The target, a peptidase A1 domain-containing protein from the PACMAD clade of grasses: MYGSVRAPTFHFVLLKAITVAGRRINVLASVFAAGAIIDSGTVITRLPPTAYRALRTAFRAEMKMYPPARSQSILDTCFNLTGVGHVKLPRVALVFDRGAAMELHPAGILQYECLAFASSSDDKAIGIIGNVQQRTFEVLYDVRGGAVGFRRSAC

The starting design, a 68-residue minibinder: MRRLVKKLKRGIYILELVRTEFPFFGRIVYTIFYFKNGIVEFFIIYTKPLTDDEGIEEIERLYNMLFN

The site centres on the target's strand from G146 to R151, which pairs backbone to backbone with the binder's fourth strand. Nearby are the target's hydrophobic F12, V13, F96 and F150 and its charged D97, R98, D142 and R152. All structures and outcomes here are model predictions, so experiments might show something different.

Mutations are always in the binder, and each mutant is built on the current lead and compared with it.

How does the starting design respond to F24→L/F33→E/Y46→F?

Result: It ranks far lower, with no reliable binding pose, and the starting design stays. Loop residue F24 has no steady contact, while Y46 rests on the target's A147 and F33 on its D97 and R98. Replacing that ring with a negative charge near D97 may be the problem, but the three mutations are not separated.

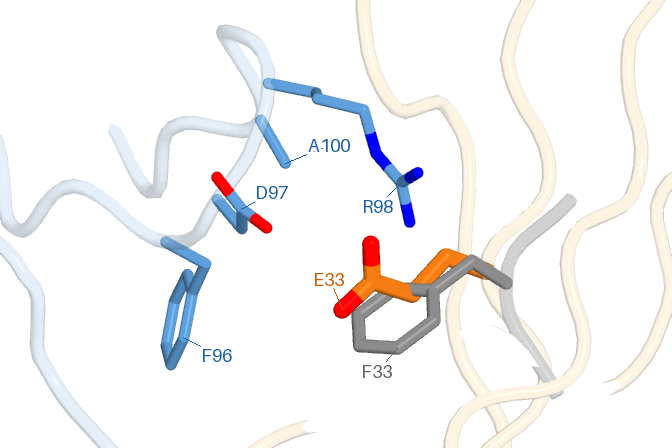
F33→E by the target's D97 and R98, with the old side chain gray, the new one orange and target residues blue. Here and below, any dashes link polar atoms that lie close in one sampled model; the text goes by what most predictions agree on, which may be fewer bonds.

What does E41→D/I44→K do in the fourth strand?

Result: The pair comes out ahead in the prediction and becomes the current lead. I44 only grazes the target, whereas K44 lies against its A147 and G149 and forms a salt bridge with its D142. The shorter acid at 41 moves its salt bridge from the target's R152 to R151, keeping the backbone pairing. Better charge matching may outweigh a lost bridge between binder E58 and target R144, though neither mutation can be credited alone.

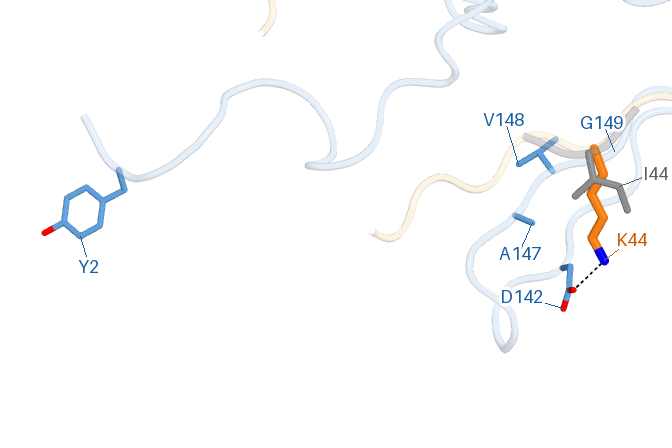
I44→K near the target's D142, A147 and G149.

How does F22→D/I45→T fare?

Result: It ranks much worse, and the lead is unchanged. F22, in the second strand, covers the target's F12, V13 and G35, while I45 contacts its V13 and F150. The mutant cannot be placed with confidence, plausibly because polar side chains suit this greasy patch poorly.

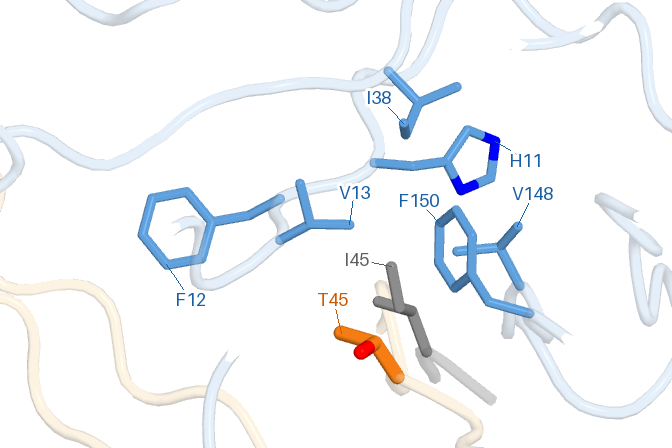
I45→T beside the target's V13, V148 and F150.

What is the effect of T20→H in the second strand?

Result: It is predicted to be very harmful and is dropped. Threonine just brushes the target's L14 and D97, and histidine adds a hydrogen bond to D97. However, binder F35 leaves target R98, and binder V40 loses target M102 and a backbone hydrogen bond to R152. The larger side chain may shift the binder, costing more than its new bond supplies.

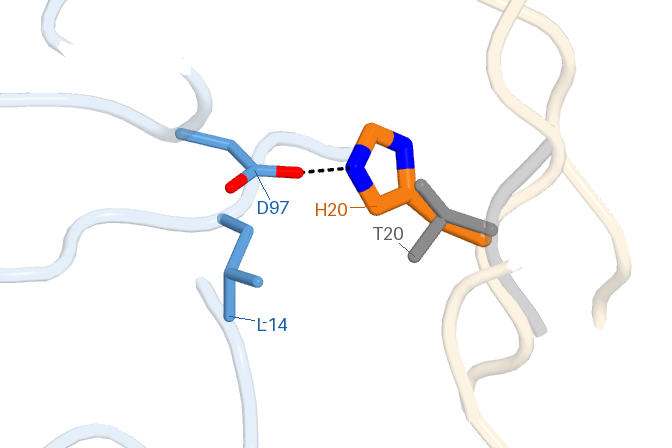
T20→H next to the target's L14 and D97.

Where does F42→Y, in the fourth strand, rank?

Result: It ranks lower and is set aside. Phenylalanine leans on the target's R151, and tyrosine also reaches its L140, G149 and F150, while binder V40 loses target M102. These contacts do not clearly explain the decline.

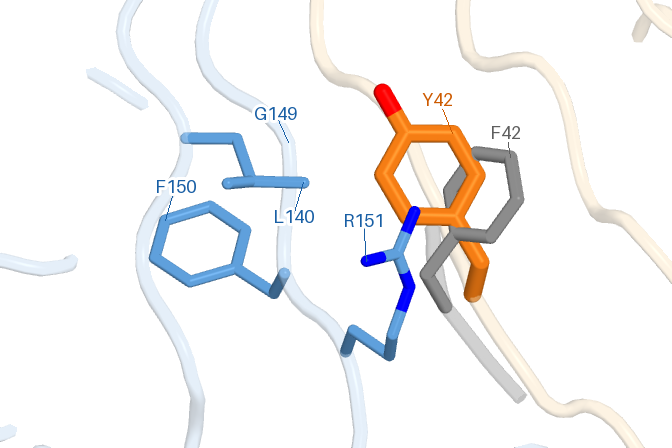
F42→Y among the target's L140, G149, F150 and R151.

What happens with F22→M/D41→L?

Result: The mutant falls far behind in the prediction and is not kept. No dependable pose emerges. Methionine lacks the flat ring that meets the target's F12, and leucine cannot form the salt bridge to its R151. Either loss could matter.

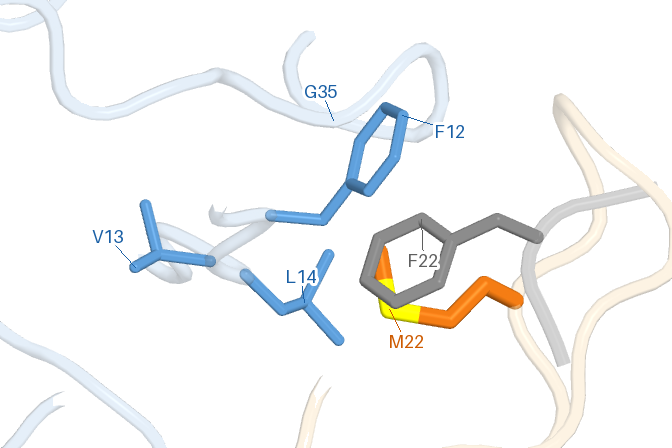
F22→M by the target's F12, V13 and G35.

How does F33→M/F42→P compare with the lead?

Result: It ranks far worse, with an uncertain placement, and is discarded. It removes one ring from the target's D97, R98 and A100 and another from its R151. Proline also restricts the backbone and may distort the pairing strand.

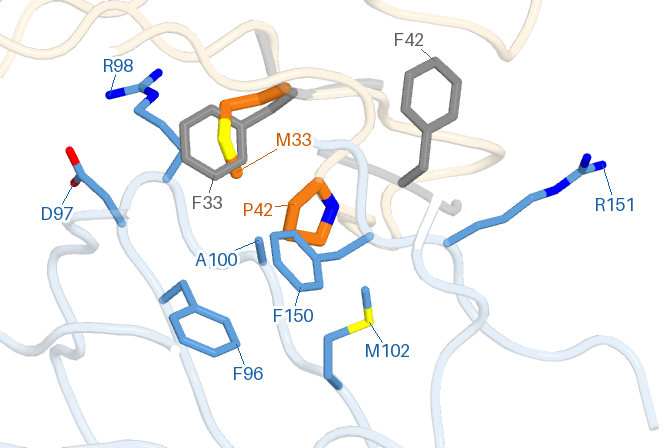
F33→M/F42→P laid onto the earlier design's pose, near the target's D97, R98, A100 and R151.

What comes of F22→M/K48→V?

Result: A much lower rank leaves the lead in place. K48, in the loop after the fourth strand, touches the target's G145 and G146 and shares a backbone hydrogen bond with G146. The mutant has no trustworthy pose, which again casts suspicion on losing the F22 ring without isolating it.

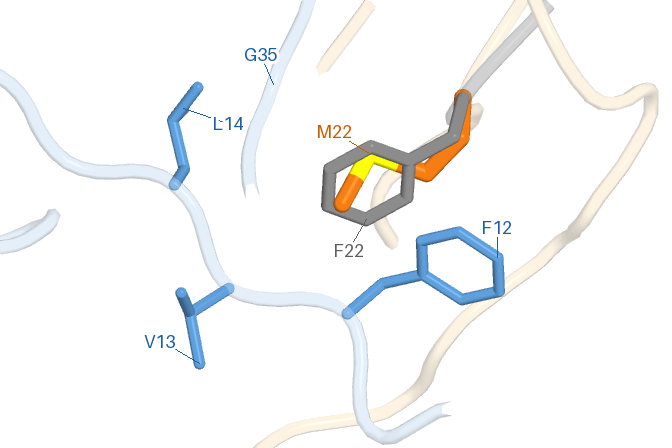
F22→M near the target's F12, V13 and L14.

How does the design take F22→A/R27→I?

Result: It comes out far behind in the prediction and goes no further. Both F22 and the third strand's R27 lie against the target's F12. Shortening them together probably leaves that ring poorly covered, and the model finds no convincing pose.

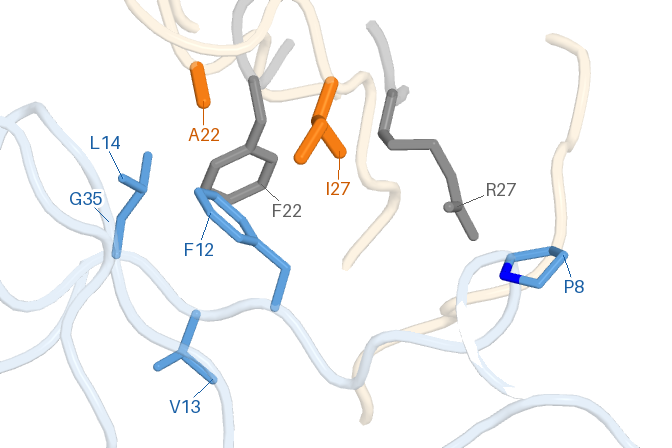
F22→A/R27→I around the target's F12, V13 and G35.

What about I39→Q/F43→P, both in the fourth strand?

Result: The pair is predicted to be strongly harmful and is rejected. I39 hardly meets the target, but F43 sits against its F96, M102 and F150 and pairs with the F150 backbone. Proline removes both the ring and the backbone NH, making it the likelier reason that no clear pose remains.

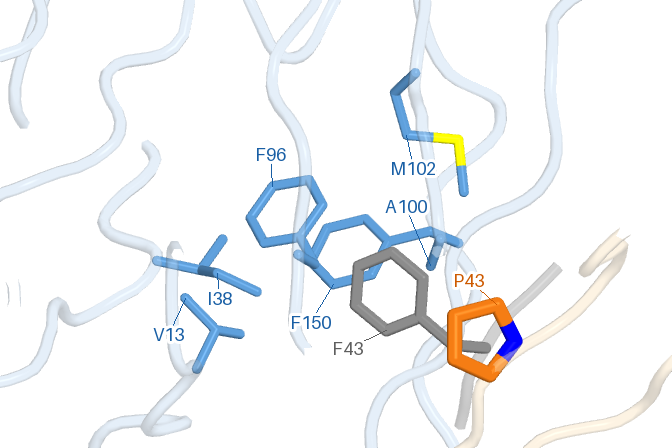
F43→P facing the target's F96, M102 and F150.

Where does R2→M/D41→N stand?

Result: It ranks far lower, so the lead holds. In the first strand, M2 contacts the target's D97 and R98 and removes a positive charge from near its K16 and R98, but gives up the salt bridge to D97. N41 keeps its backbone pairing yet loses the bridge to target R151, and binder V40 loses its hydrogen bond to target R152. The lost attractions seem to outweigh any relief from repulsion.

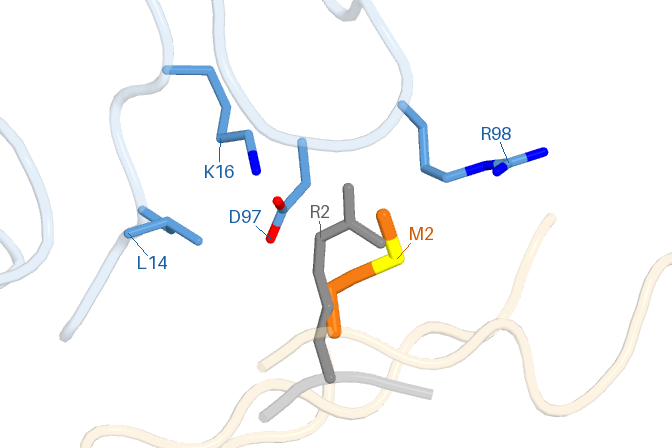
R2→M near the target's K16, D97 and R98.

What does R2→M/L4→M/F25→L do?

Result: This mutant ranks much worse and is not carried forward. M4, like L4, only skims the target's R98, and L25 keeps the loop's contacts with its F12 and I126. The salt bridge to target D97 and binder V40's hydrogen bond to target R152 vanish again. That recurrence points toward R2→M, although the smaller side chain at 25 could contribute.

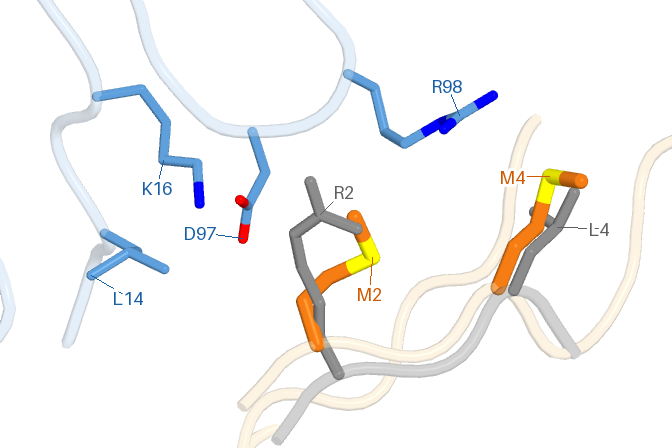
R2→M/L4→M by the target's D97 and R98.

How does F42→S fare?

Result: It is predicted to be very harmful, and the lead is retained. Replacing the ring on the target's R151 with a small polar group is enough to leave the pose unresolved. Tyrosine preserves a pose here, so the position appears to need a large side chain.

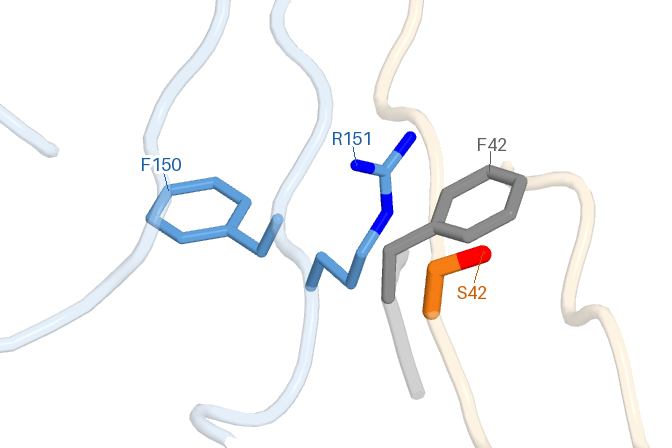
F42→S beside the target's F150 and R151.

What does K48→V do by itself?

Result: It comes out behind in the prediction and is left out. Valine still touches the target's G146 but loses G145 and the backbone hydrogen bond, perhaps because its branched shape fits this loop less well. The milder decline suggests that F22→M contributes to the large one seen for F22→M/K48→V.

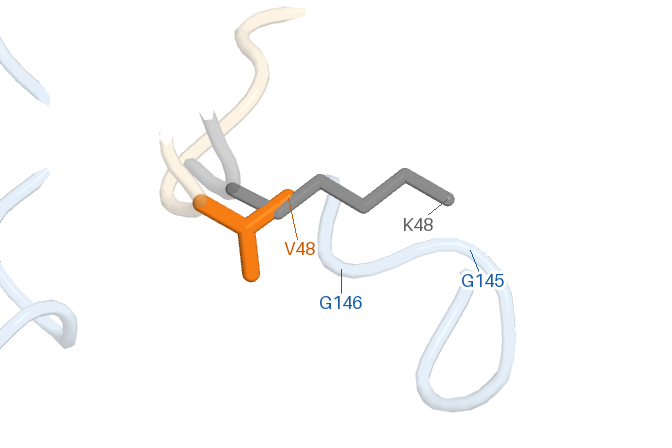
K48→V next to the target's G145 and G146.

How does F24→R compare?

Result: It ranks higher and takes over as the current lead. Where phenylalanine has no steady partner, arginine hydrogen-bonds to the backbone of the target's K124. Its long reach and polar tip appear to give this binder loop an extra anchor.

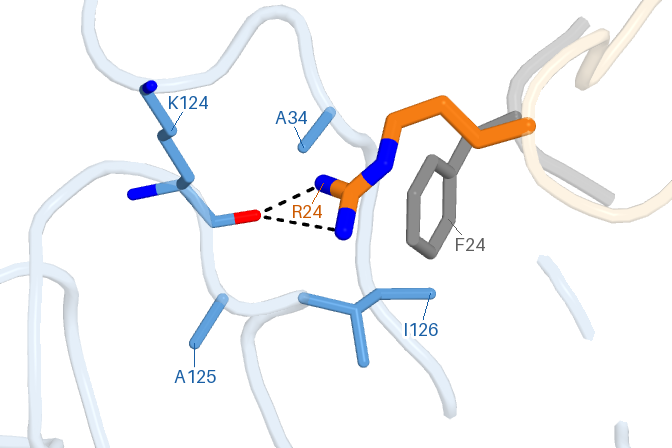
F24→R near the target's K124, A125 and I126.

What happens with L4→F/F42→Y/T47→D?

Result: The combination ranks better and becomes the current lead. F4 packs against the target's R98, which leucine scarcely reaches, and Y42 again spreads over its L140, G149, F150 and R151. In the loop, D47 gives up target T9 and one hydrogen bond to G146, but keeps the backbone pairing and gains a hydrogen bond to H11. Since F42→Y alone ranks lower on an earlier lead, the gain may come from its companions or from the combination.

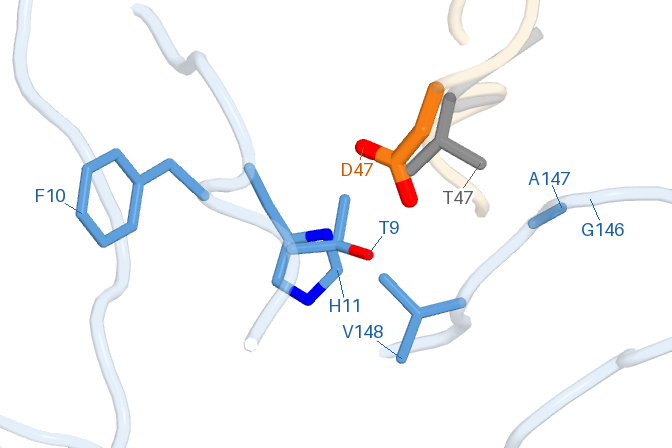
T47→D by the target's T9, H11 and G146.

The best design overall carries L4→F/F24→R/E41→D/F42→Y/I44→K/T47→D. It ranks far above the start, with a confidently predicted interface.

Its sequence: MRRFVKKLKRGIYILELVRTEFPRFGRIVYTIFYFKNGIVDYFKIYDKPLTDDEGIEEIERLYNMLFN

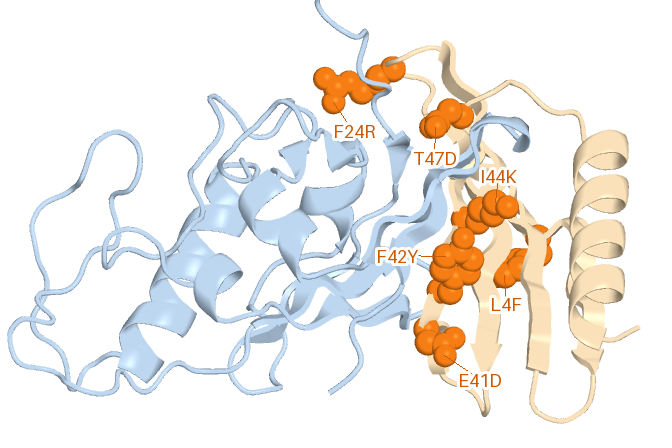
The final complex, with the target pale blue, the binder pale orange and side chains that differ from the start as orange spheres.

For this target, the predictions favor an unbroken binder strand paired along G146 to R152. That strand presents an aromatic ring at 42 toward the target's R151, and hydrophobic F43 and I45 toward its F150. Binder F22, F25 and R27 cover the target's F12, while rings at 4 and 33 rest on its R98.

Around this core, the favored designs have R2 opposite target D97, K44 opposite target D142, R24 reaching the target's K124 backbone, and D47 bonded to target H11. They also keep an acid at 41 and lysine at 48. Many of these preferences rest on combined mutations and remain tentative.

The predictions disfavor histidine at 20, serine at 42 and valine at 48, along with combinations that put proline in the pairing strand, remove the F22 ring or give up salt bridges from positions 2 and 41.